This site on a DUF4773 domain-containing protein from Cerambycidae poses a mixed chemical problem. Positively charged lysines and exposed backbone lie alongside greasy valine, proline and phenylalanine side chains, so a binder has to bury hydrophobic surface without stranding polar groups. The binder here is a nanobody. Nothing was tested at the bench: every structure and every effect on binding is a model's prediction.

Target sequence: MNTGKAGQRTSSRYITFNGCRCNGLQCDCCVGIDLANSPHHEVCLIIQIIPNEVTLKGTIRLDGNDIYTGQLDPSVAPVCLPPLPSVCLAINHVDLQKRQACTKLTFVVFTLVKFPCIGQQNGQLVVEANTYV

Starting nanobody: QVQLQESGGGLVQAGGSLRLSCAASERTLSTYDVGWFRQAPGREREFLAQINWSGSNTYYAESVKDRTTISRDNAKNTVYLEMNNLNADDTGIYFCAADAPFPSPSSSGYDYWGQGTQVTVSS

The two are predicted to dock like this:
């Protein structure tokens, strides 16, 4: 799977993002969160094409546990992490006809990490190549 | 590049209201989250409100949430900020800012900023 096109990798004292990985109908984007005075957390966004549907399914997995699953659409509110309620995953953009989704991790309203956009190519999900250097 | 232009500033009487507009040229704002900020002389820039790209979610700074409304009209490519019951502490330069849906060189915050519009509240 092409992780070399995962977009800009960002790490800070508190946030580690190692790109997205796509395989067939699924892409996973994971980030490590290491806030001072808090345990380590890993949150993953899992985006899937569902065969014979026009939609994309999004799953948020926190420390190995799925805390949210749903169809991605423009009305979905940010999903905040229960142990870190100011830290949320939000949809930056979704286009269901193109099967394109762009998401980010935020602290309140401020972006901490933008995941690369995920799109469709030849019936499979891929990381889109648009990155800033 | 997105160029943002604020309008609607000027002199306002205490107790009055303002309505600011943020418009973009060359690119649609319909895929961007947009926020409003202000900066009083000698102070740090202060977040006021954000509306997400689809218009379905808004967030307001606690200090102004009871008197502030952010909205968007994607057909006009414009985001609005309304604020009521103004006082002297509301004097400052008001900025809109837009956050692109794709990764950017900025590690945090918003990618594009307007030049600002002055609001002065008189008693």

Residues are numbered sequentially along each chain, without an antibody numbering scheme. Mutations are always in the binder, and each mutant is built from and compared with the best design so far, initially the starting nanobody.

## Mutant 1: Y59V and S108G

Tyr59 in CDR2 rests against target Val108 and Val109, while Ser108 in CDR3 grazes target Thr111. These mutations make for an essentially unchanged binder in the prediction, and neither is kept. Val59 retains Val109 and Gly108 has no lasting partner, suggesting that the lost contacts are peripheral.

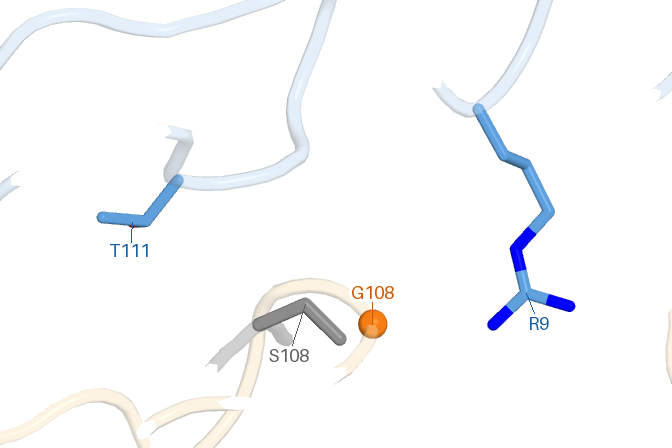
S108G near target Arg9 and Thr111, with the old side chain gray, the new orange and target residues blue. The close-ups each come from a single predicted structure, whose polar contacts are dashed; a bond that most other predictions lack is treated as absent in the text.

## Mutant 2: D99N, F102Y and P103V

In CDR3, Asp99 forms salt bridges with target Lys104 and Lys114 and hydrogen-bonds to Thr111. Phe102 touches target Tyr132 and the binder's backbone there bonds to Lys114; Pro103 lies against target Lys114 and Pro116. The predicted consequence is that binding worsens sharply, with no reliable placement of the binder. Neutralizing Asp99 is a plausible cause, though the other mutations may contribute.

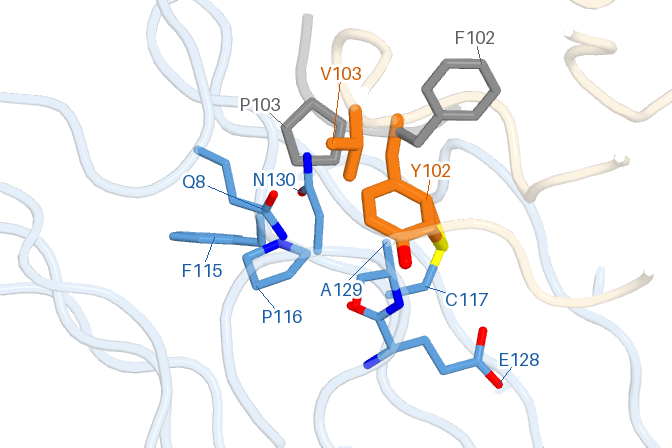
F102Y and P103V near target Phe115, Pro116 and Cys117.

## Mutant 3: Y110N and D111Y

The binder's CDR3 Tyr110 brushes target Val109 and Phe110, and its Asp111 pairs with target Lys114. Predicted binding is severely impaired. No convincing complex emerges, perhaps because an aromatic ring and a salt bridge disappear together.

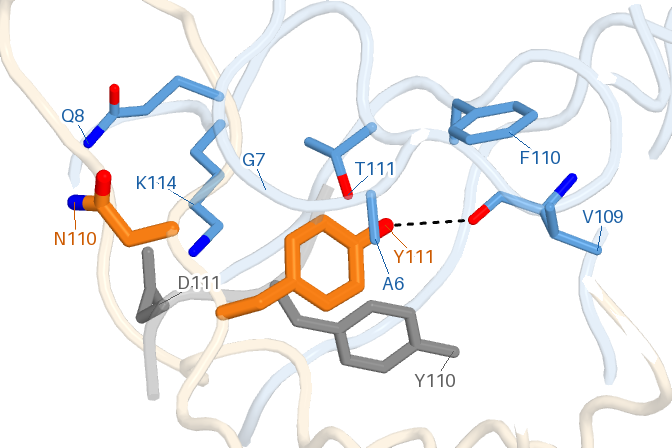
Y110N and D111Y near target Val109, Phe110 and Lys114.

## Mutant 4: S56Y and P105D

Ser56 in CDR2 hydrogen-bonds to the backbone of target Pro74, and Pro105 in CDR3 leans on target Tyr132. The pair makes for a better predicted binder, and both are carried forward. Tyr56 covers target Pro74 and Ser75, whereas Asp105 only skims target Lys5 and Ala6. Aromatic rings sit well against proline, which may explain the gain, but neither mutation is tested alone.

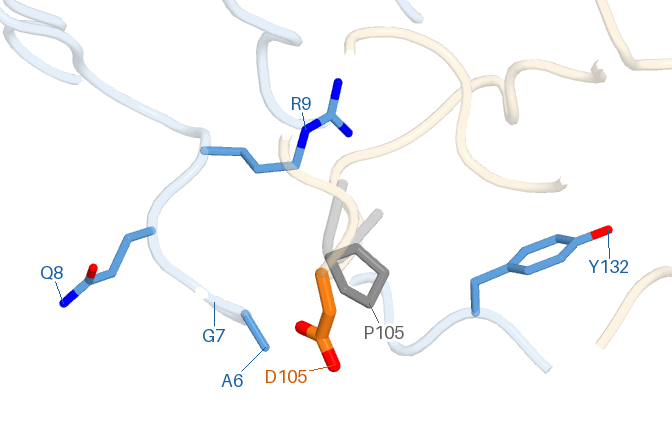
P105D near target Ala6, Arg9 and Tyr132.

## Mutant 5: W53L and P103M

Trp53 in CDR2 nestles among target Pro74 and Ile91 through Val94, hydrogen-bonding to the Ile91 backbone. Pro103 contacts target Lys114 through Pro116. Here modelled binding worsens greatly, and the binder's position becomes uncertain. Leucine offers neither tryptophan's broad face nor its ring NH, a likely loss, although Met103 could share the blame.

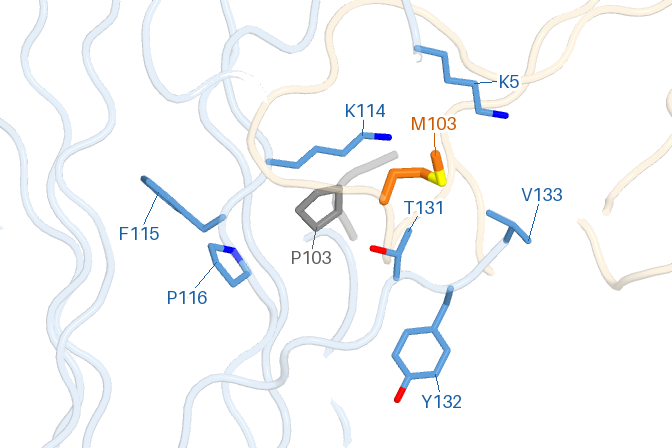
P103M near target Lys114, Phe115 and Pro116.

## Mutant 6: Q50F and S104N

Gln50 in CDR2 lies against target Val109, and Ser104 in CDR3 lightly meets target Lys114. Predicted binding is improved, so both mutations stay. Phe50 keeps the Val109 contact, Asn104 remains marginal, and binder Tyr110 gains a hydrogen bond to the Val109 backbone. A nonpolar ring probably suits valine better than an amide does, though the credit belongs to the pair.

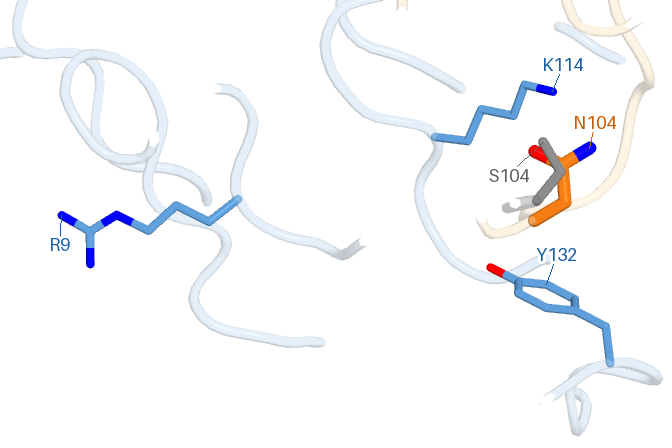
S104N near target Arg9, Lys114 and Tyr132.

## Mutant 7: D99S and F102Q

Asp99 engages target Lys104, Lys114 and Thr111, while Phe102 now sits against target Cys117. These mutations make for a far worse predicted binder, with no dependable docking. Serine is short and uncharged, so the lysines may be left poorly compensated; the part played by Gln102 is not separated here.

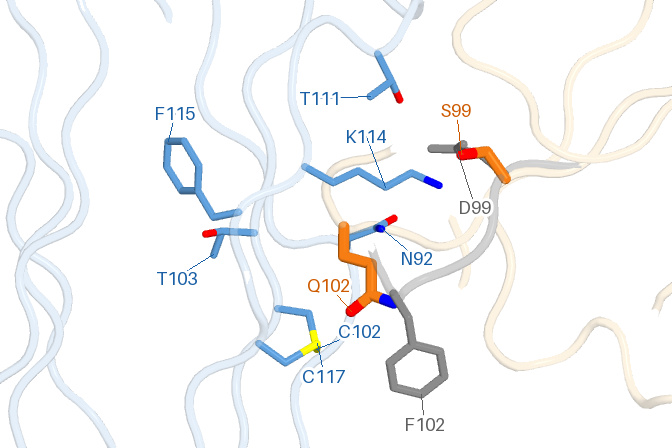
D99S and F102Q, overlaid on the earlier pose, near target Thr111, Lys114 and Cys117.

## Mutant 8: Y56D and D105F

Tyr56 covers target Pro74 and Ser75, while Asp105 has no persistent partner by this stage. Binding is predicted to worsen markedly. Asp56 reaches only Ser75, Phe105 grazes target Thr10, and binder Asn57 loses target Val76 and Ala77. A carboxylate seems a poor replacement for a ring beside this uncharged loop, although Phe105 may also cost something.

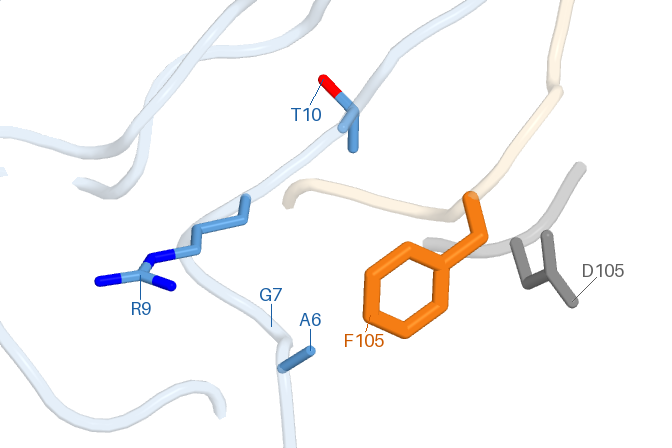
D105F near target Arg9 and Thr10, with the old binder overlaid on the new pose.

## Mutant 9: F50P and D105S

Phe50 presses against target Val109, and Asp105 has no regular contact. Modelled binding is badly impaired, and no trustworthy arrangement is found. Proline lacks a backbone NH and could distort the strand leading into CDR2, but losing Asp105 might matter too.

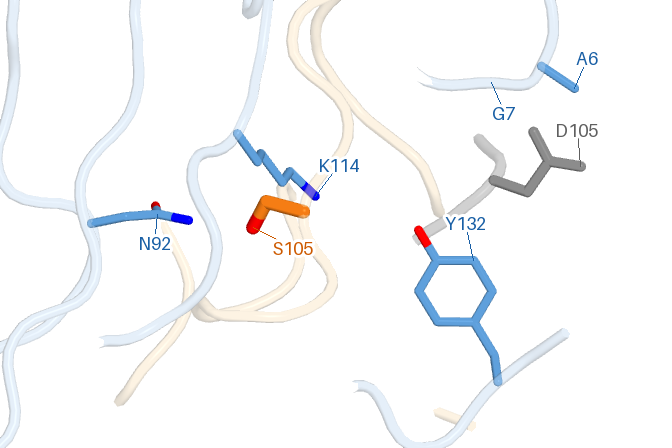
D105S, overlaid on the earlier pose, near target Ala6, Gly7 and Tyr132.

## Mutant 10: N57D and S108K

Asn57 in CDR2 hydrogen-bonds to the backbone of target Val76 and touches Ala77; Ser108 skims target Thr111. The mutations make for a much worse binder in the model. Asp57 moves to target Pro78, Lys108 meets target Gln8, and binder Phe102 leaves target Cys117. Aspartate cannot donate a hydrogen bond as asparagine can, and lysine adds positive charge near a basic surface, so either could be responsible.

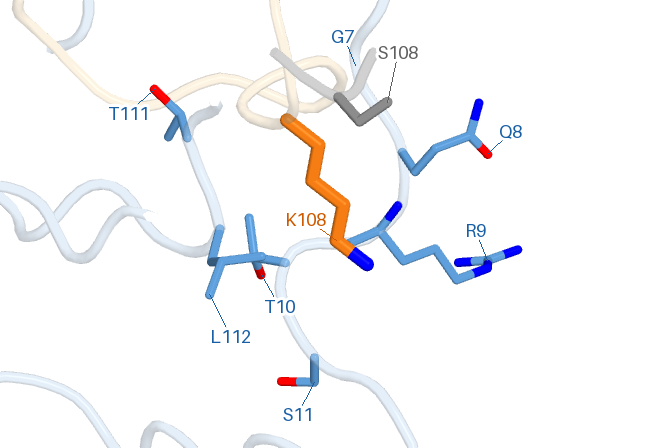
S108K near target Gln8, Arg9 and Thr111.

## Mutant 11: P101I and Y110G

The backbone of CDR3 Pro101 hydrogen-bonds to target Asn92. Tyr110 bonds to the target's Val109 backbone and rests against its Phe110. The predicted effect is a steep decline in binding, leaving the complex ill defined. Removing proline and introducing glycine may loosen CDR3, besides sacrificing the aromatic contact.

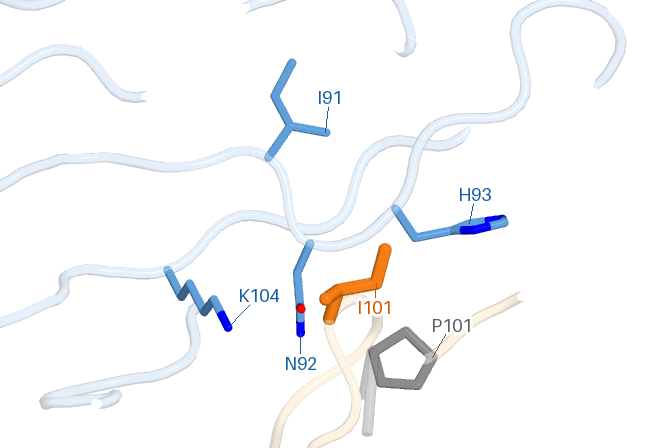
P101I, overlaid on the earlier pose, near target Asn92, His93 and Lys104.

## Mutant 12: A100G, F102Q and P103G

The backbone of CDR3 Ala100 bonds to target Asn92 and Lys114, Phe102 contacts target Cys117, and Pro103 contacts target Pro116. Binding is predicted to improve, and all three mutations are kept. The binder repositions: Gly100 preserves its backbone bonds, the Gln102 backbone bonds to Lys114, and Gly103 brushes target Gln8 and Lys114. Binder Pro101 trades its Asn92 bond for contact with target Cys102.

The glycines may let the loop settle more comfortably. Since F102Q is tolerated here, suspicion for mutant 7 falls more heavily on D99S, although the surrounding loop differs.

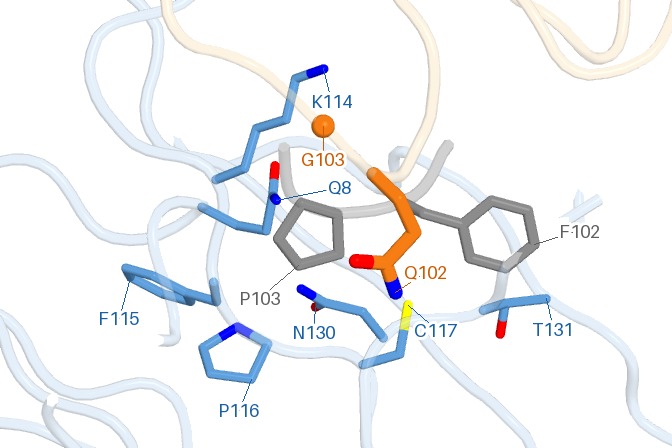
F102Q and P103G near target Lys114, Pro116 and Cys117.

## Mutant 13: G103Q and D111Y

Gly103 lightly touches target Gln8 and Lys114, and Asp111 forms a salt bridge with that lysine. These mutations make for a worse predicted binder. In an altered placement, Gln103 bonds to the Lys114 backbone and lies along target Lys114 through Pro116, while Tyr111 finds no stable partner. The new contacts apparently fail to repay the lost charge pair or glycine's flexibility.

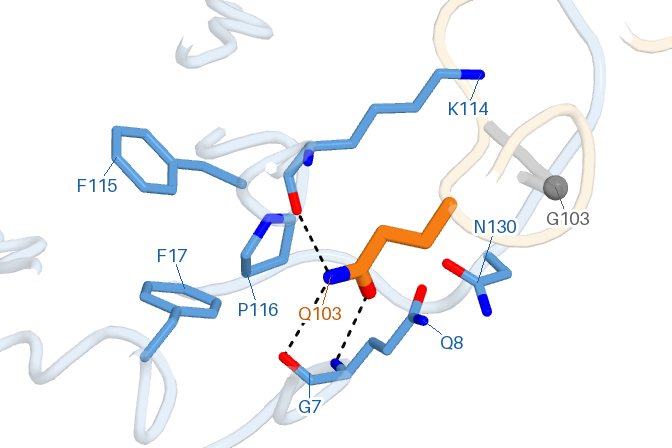
G103Q near target Lys114, Phe115 and Pro116.

## Mutant 14: Y56D and D111Y

Tyr56 lies over target Pro74 and Ser75, and Asp111 pairs with target Lys114. In the prediction, binding worsens drastically and no credible complex forms. Both mutations have already appeared in poorer mutants, and together they probably weaken separate parts of the interface.

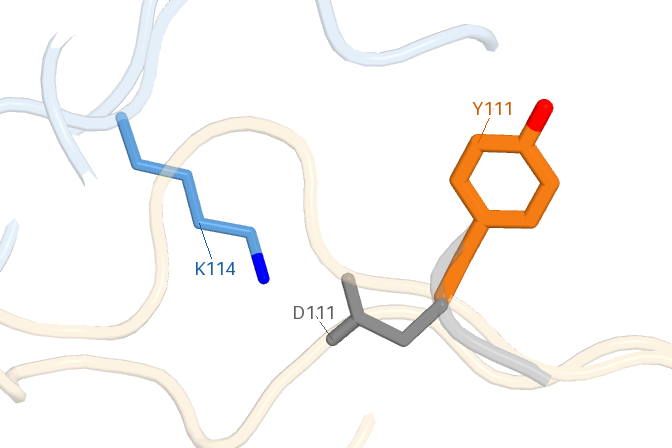
D111Y, overlaid on the earlier pose, near target Lys114.

## Mutant 15: Y56W and D99G

Tyr56 contacts target Pro74 and Ser75, while Asp99 holds target Lys104, Lys114 and Thr111. Predicted binding is heavily impaired, and the binder cannot be placed with assurance. Losing the Asp99 carboxylate again seems the likeliest cause, so this mutant says little about tryptophan at position 56.

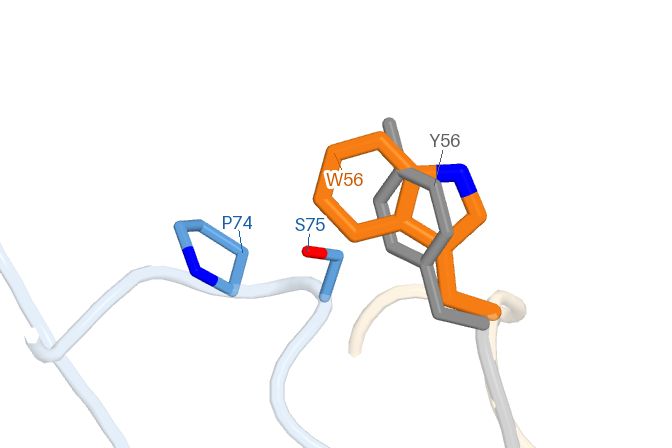
Y56W, overlaid on the earlier pose, near target Pro74 and Ser75.

## Mutant 16: Y56G and N57T

Tyr56 and Asn57 together follow the target loop from Pro74 to Ala77, with Asn57 bonding to the Val76 backbone. The pair makes for a worse modelled binder. Gly56 loses touch, and Thr57 only brushes target Ala77 and Pro78. As the binder moves, its Arg27 meets target Tyr132 and its Gln102 meets target Asn130, seemingly too little to replace the CDR2 grip.

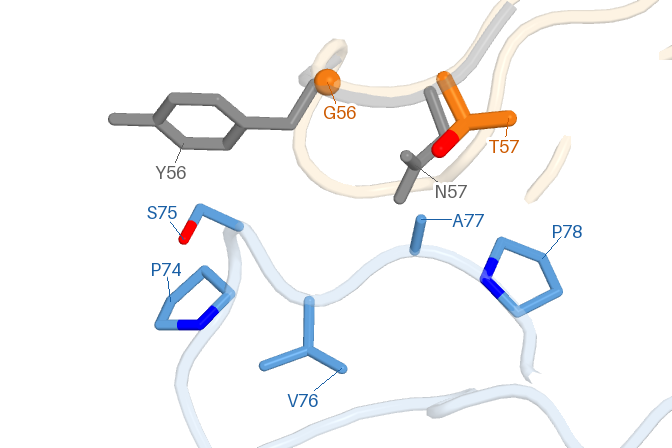
Y56G and N57T beside target Pro74 through Pro78.

## Mutant 17: D33W and N104Y

Asp33 in CDR1 forms a salt bridge with target Lys104, and the backbone of binder Asn104 bonds to target Gln8. Binding is expected to worsen substantially. Trp33 lies against target Ala90, Lys104 and Thr106, Tyr104 rests on Gln8, and binder Arg27, Thr31 and Trp53 gain contacts. The added surface probably cannot replace the polar interactions given up.

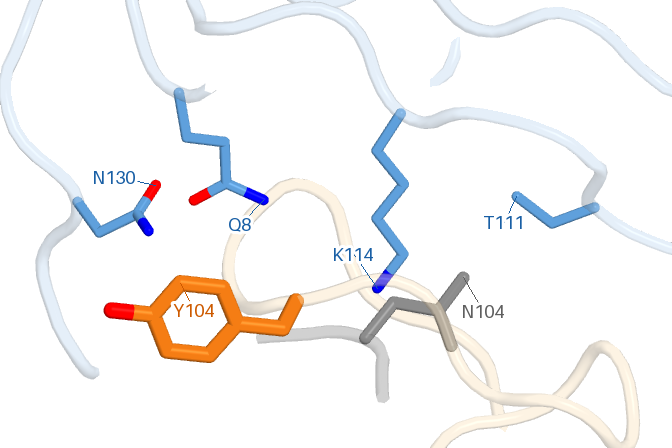
N104Y near target Gln8, Thr111 and Lys114.

## Mutant 18: D99S and G103K

Asp99 again binds target Lys104, Lys114 and Thr111, and Gly103 skims target Gln8 and Lys114. Computed binding is greatly impaired. The binder adopts a different orientation in which neither new residue keeps a contact. Removing an acid and adding a base likely works against a lysine-bearing site.

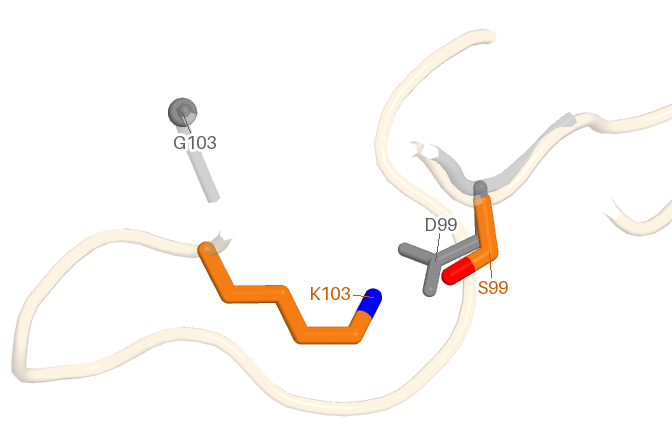
D99S and G103K, with the old binder overlaid on the new pose and no target residue close enough to draw.

## What the predictions favor

The best design overall is mutant 12, which carries Q50F, S56Y, A100G, F102Q, P103G, S104N and P105D. It is predicted to bind far better than the starting nanobody, with a confidently modelled interface.

Final nanobody: QVQLQESGGGLVQAGGSLRLSCAASERTLSTYDVGWFRQAPGREREFLAFINWSGYNTYYAESVKDRTTISRDNAKNTVYLEMNNLNADDTGIYFCAADGPQGNDSSSGYDYWGQGTQVTVSS

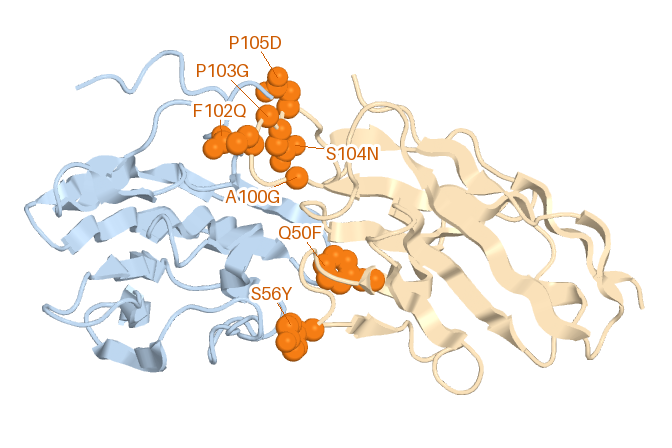
The whole final complex, with the target pale blue, the binder pale orange and side chains differing from the start as orange spheres.

The predictions favor acids at binder positions 33, 99 and 111, facing target Lys104 and Lys114. Every mutant that removes one fares worse, although each also carries other mutations.

They also favor aromatic rings on the uncharged surfaces: binder Trp53 between target Pro74 and the Ile91 to Val94 strand, Tyr56 over Pro74 and Ser75, and Phe37, Phe47, Phe50 and Tyr110 around target Val109 and Phe110. Binder Ser54 and Asn57 supply small polar side chains for exposed target backbone. In CDR3, glycines at 100 and 103 with Pro101 retained appear to suit backbone bonding to target Asn92 and Lys114.

The changes to avoid, on these predictions, are trading the acids for bulk, adding lysine to CDR3, putting aspartate at 56 or 57, shrinking Trp53 or Tyr110, and introducing proline at 50.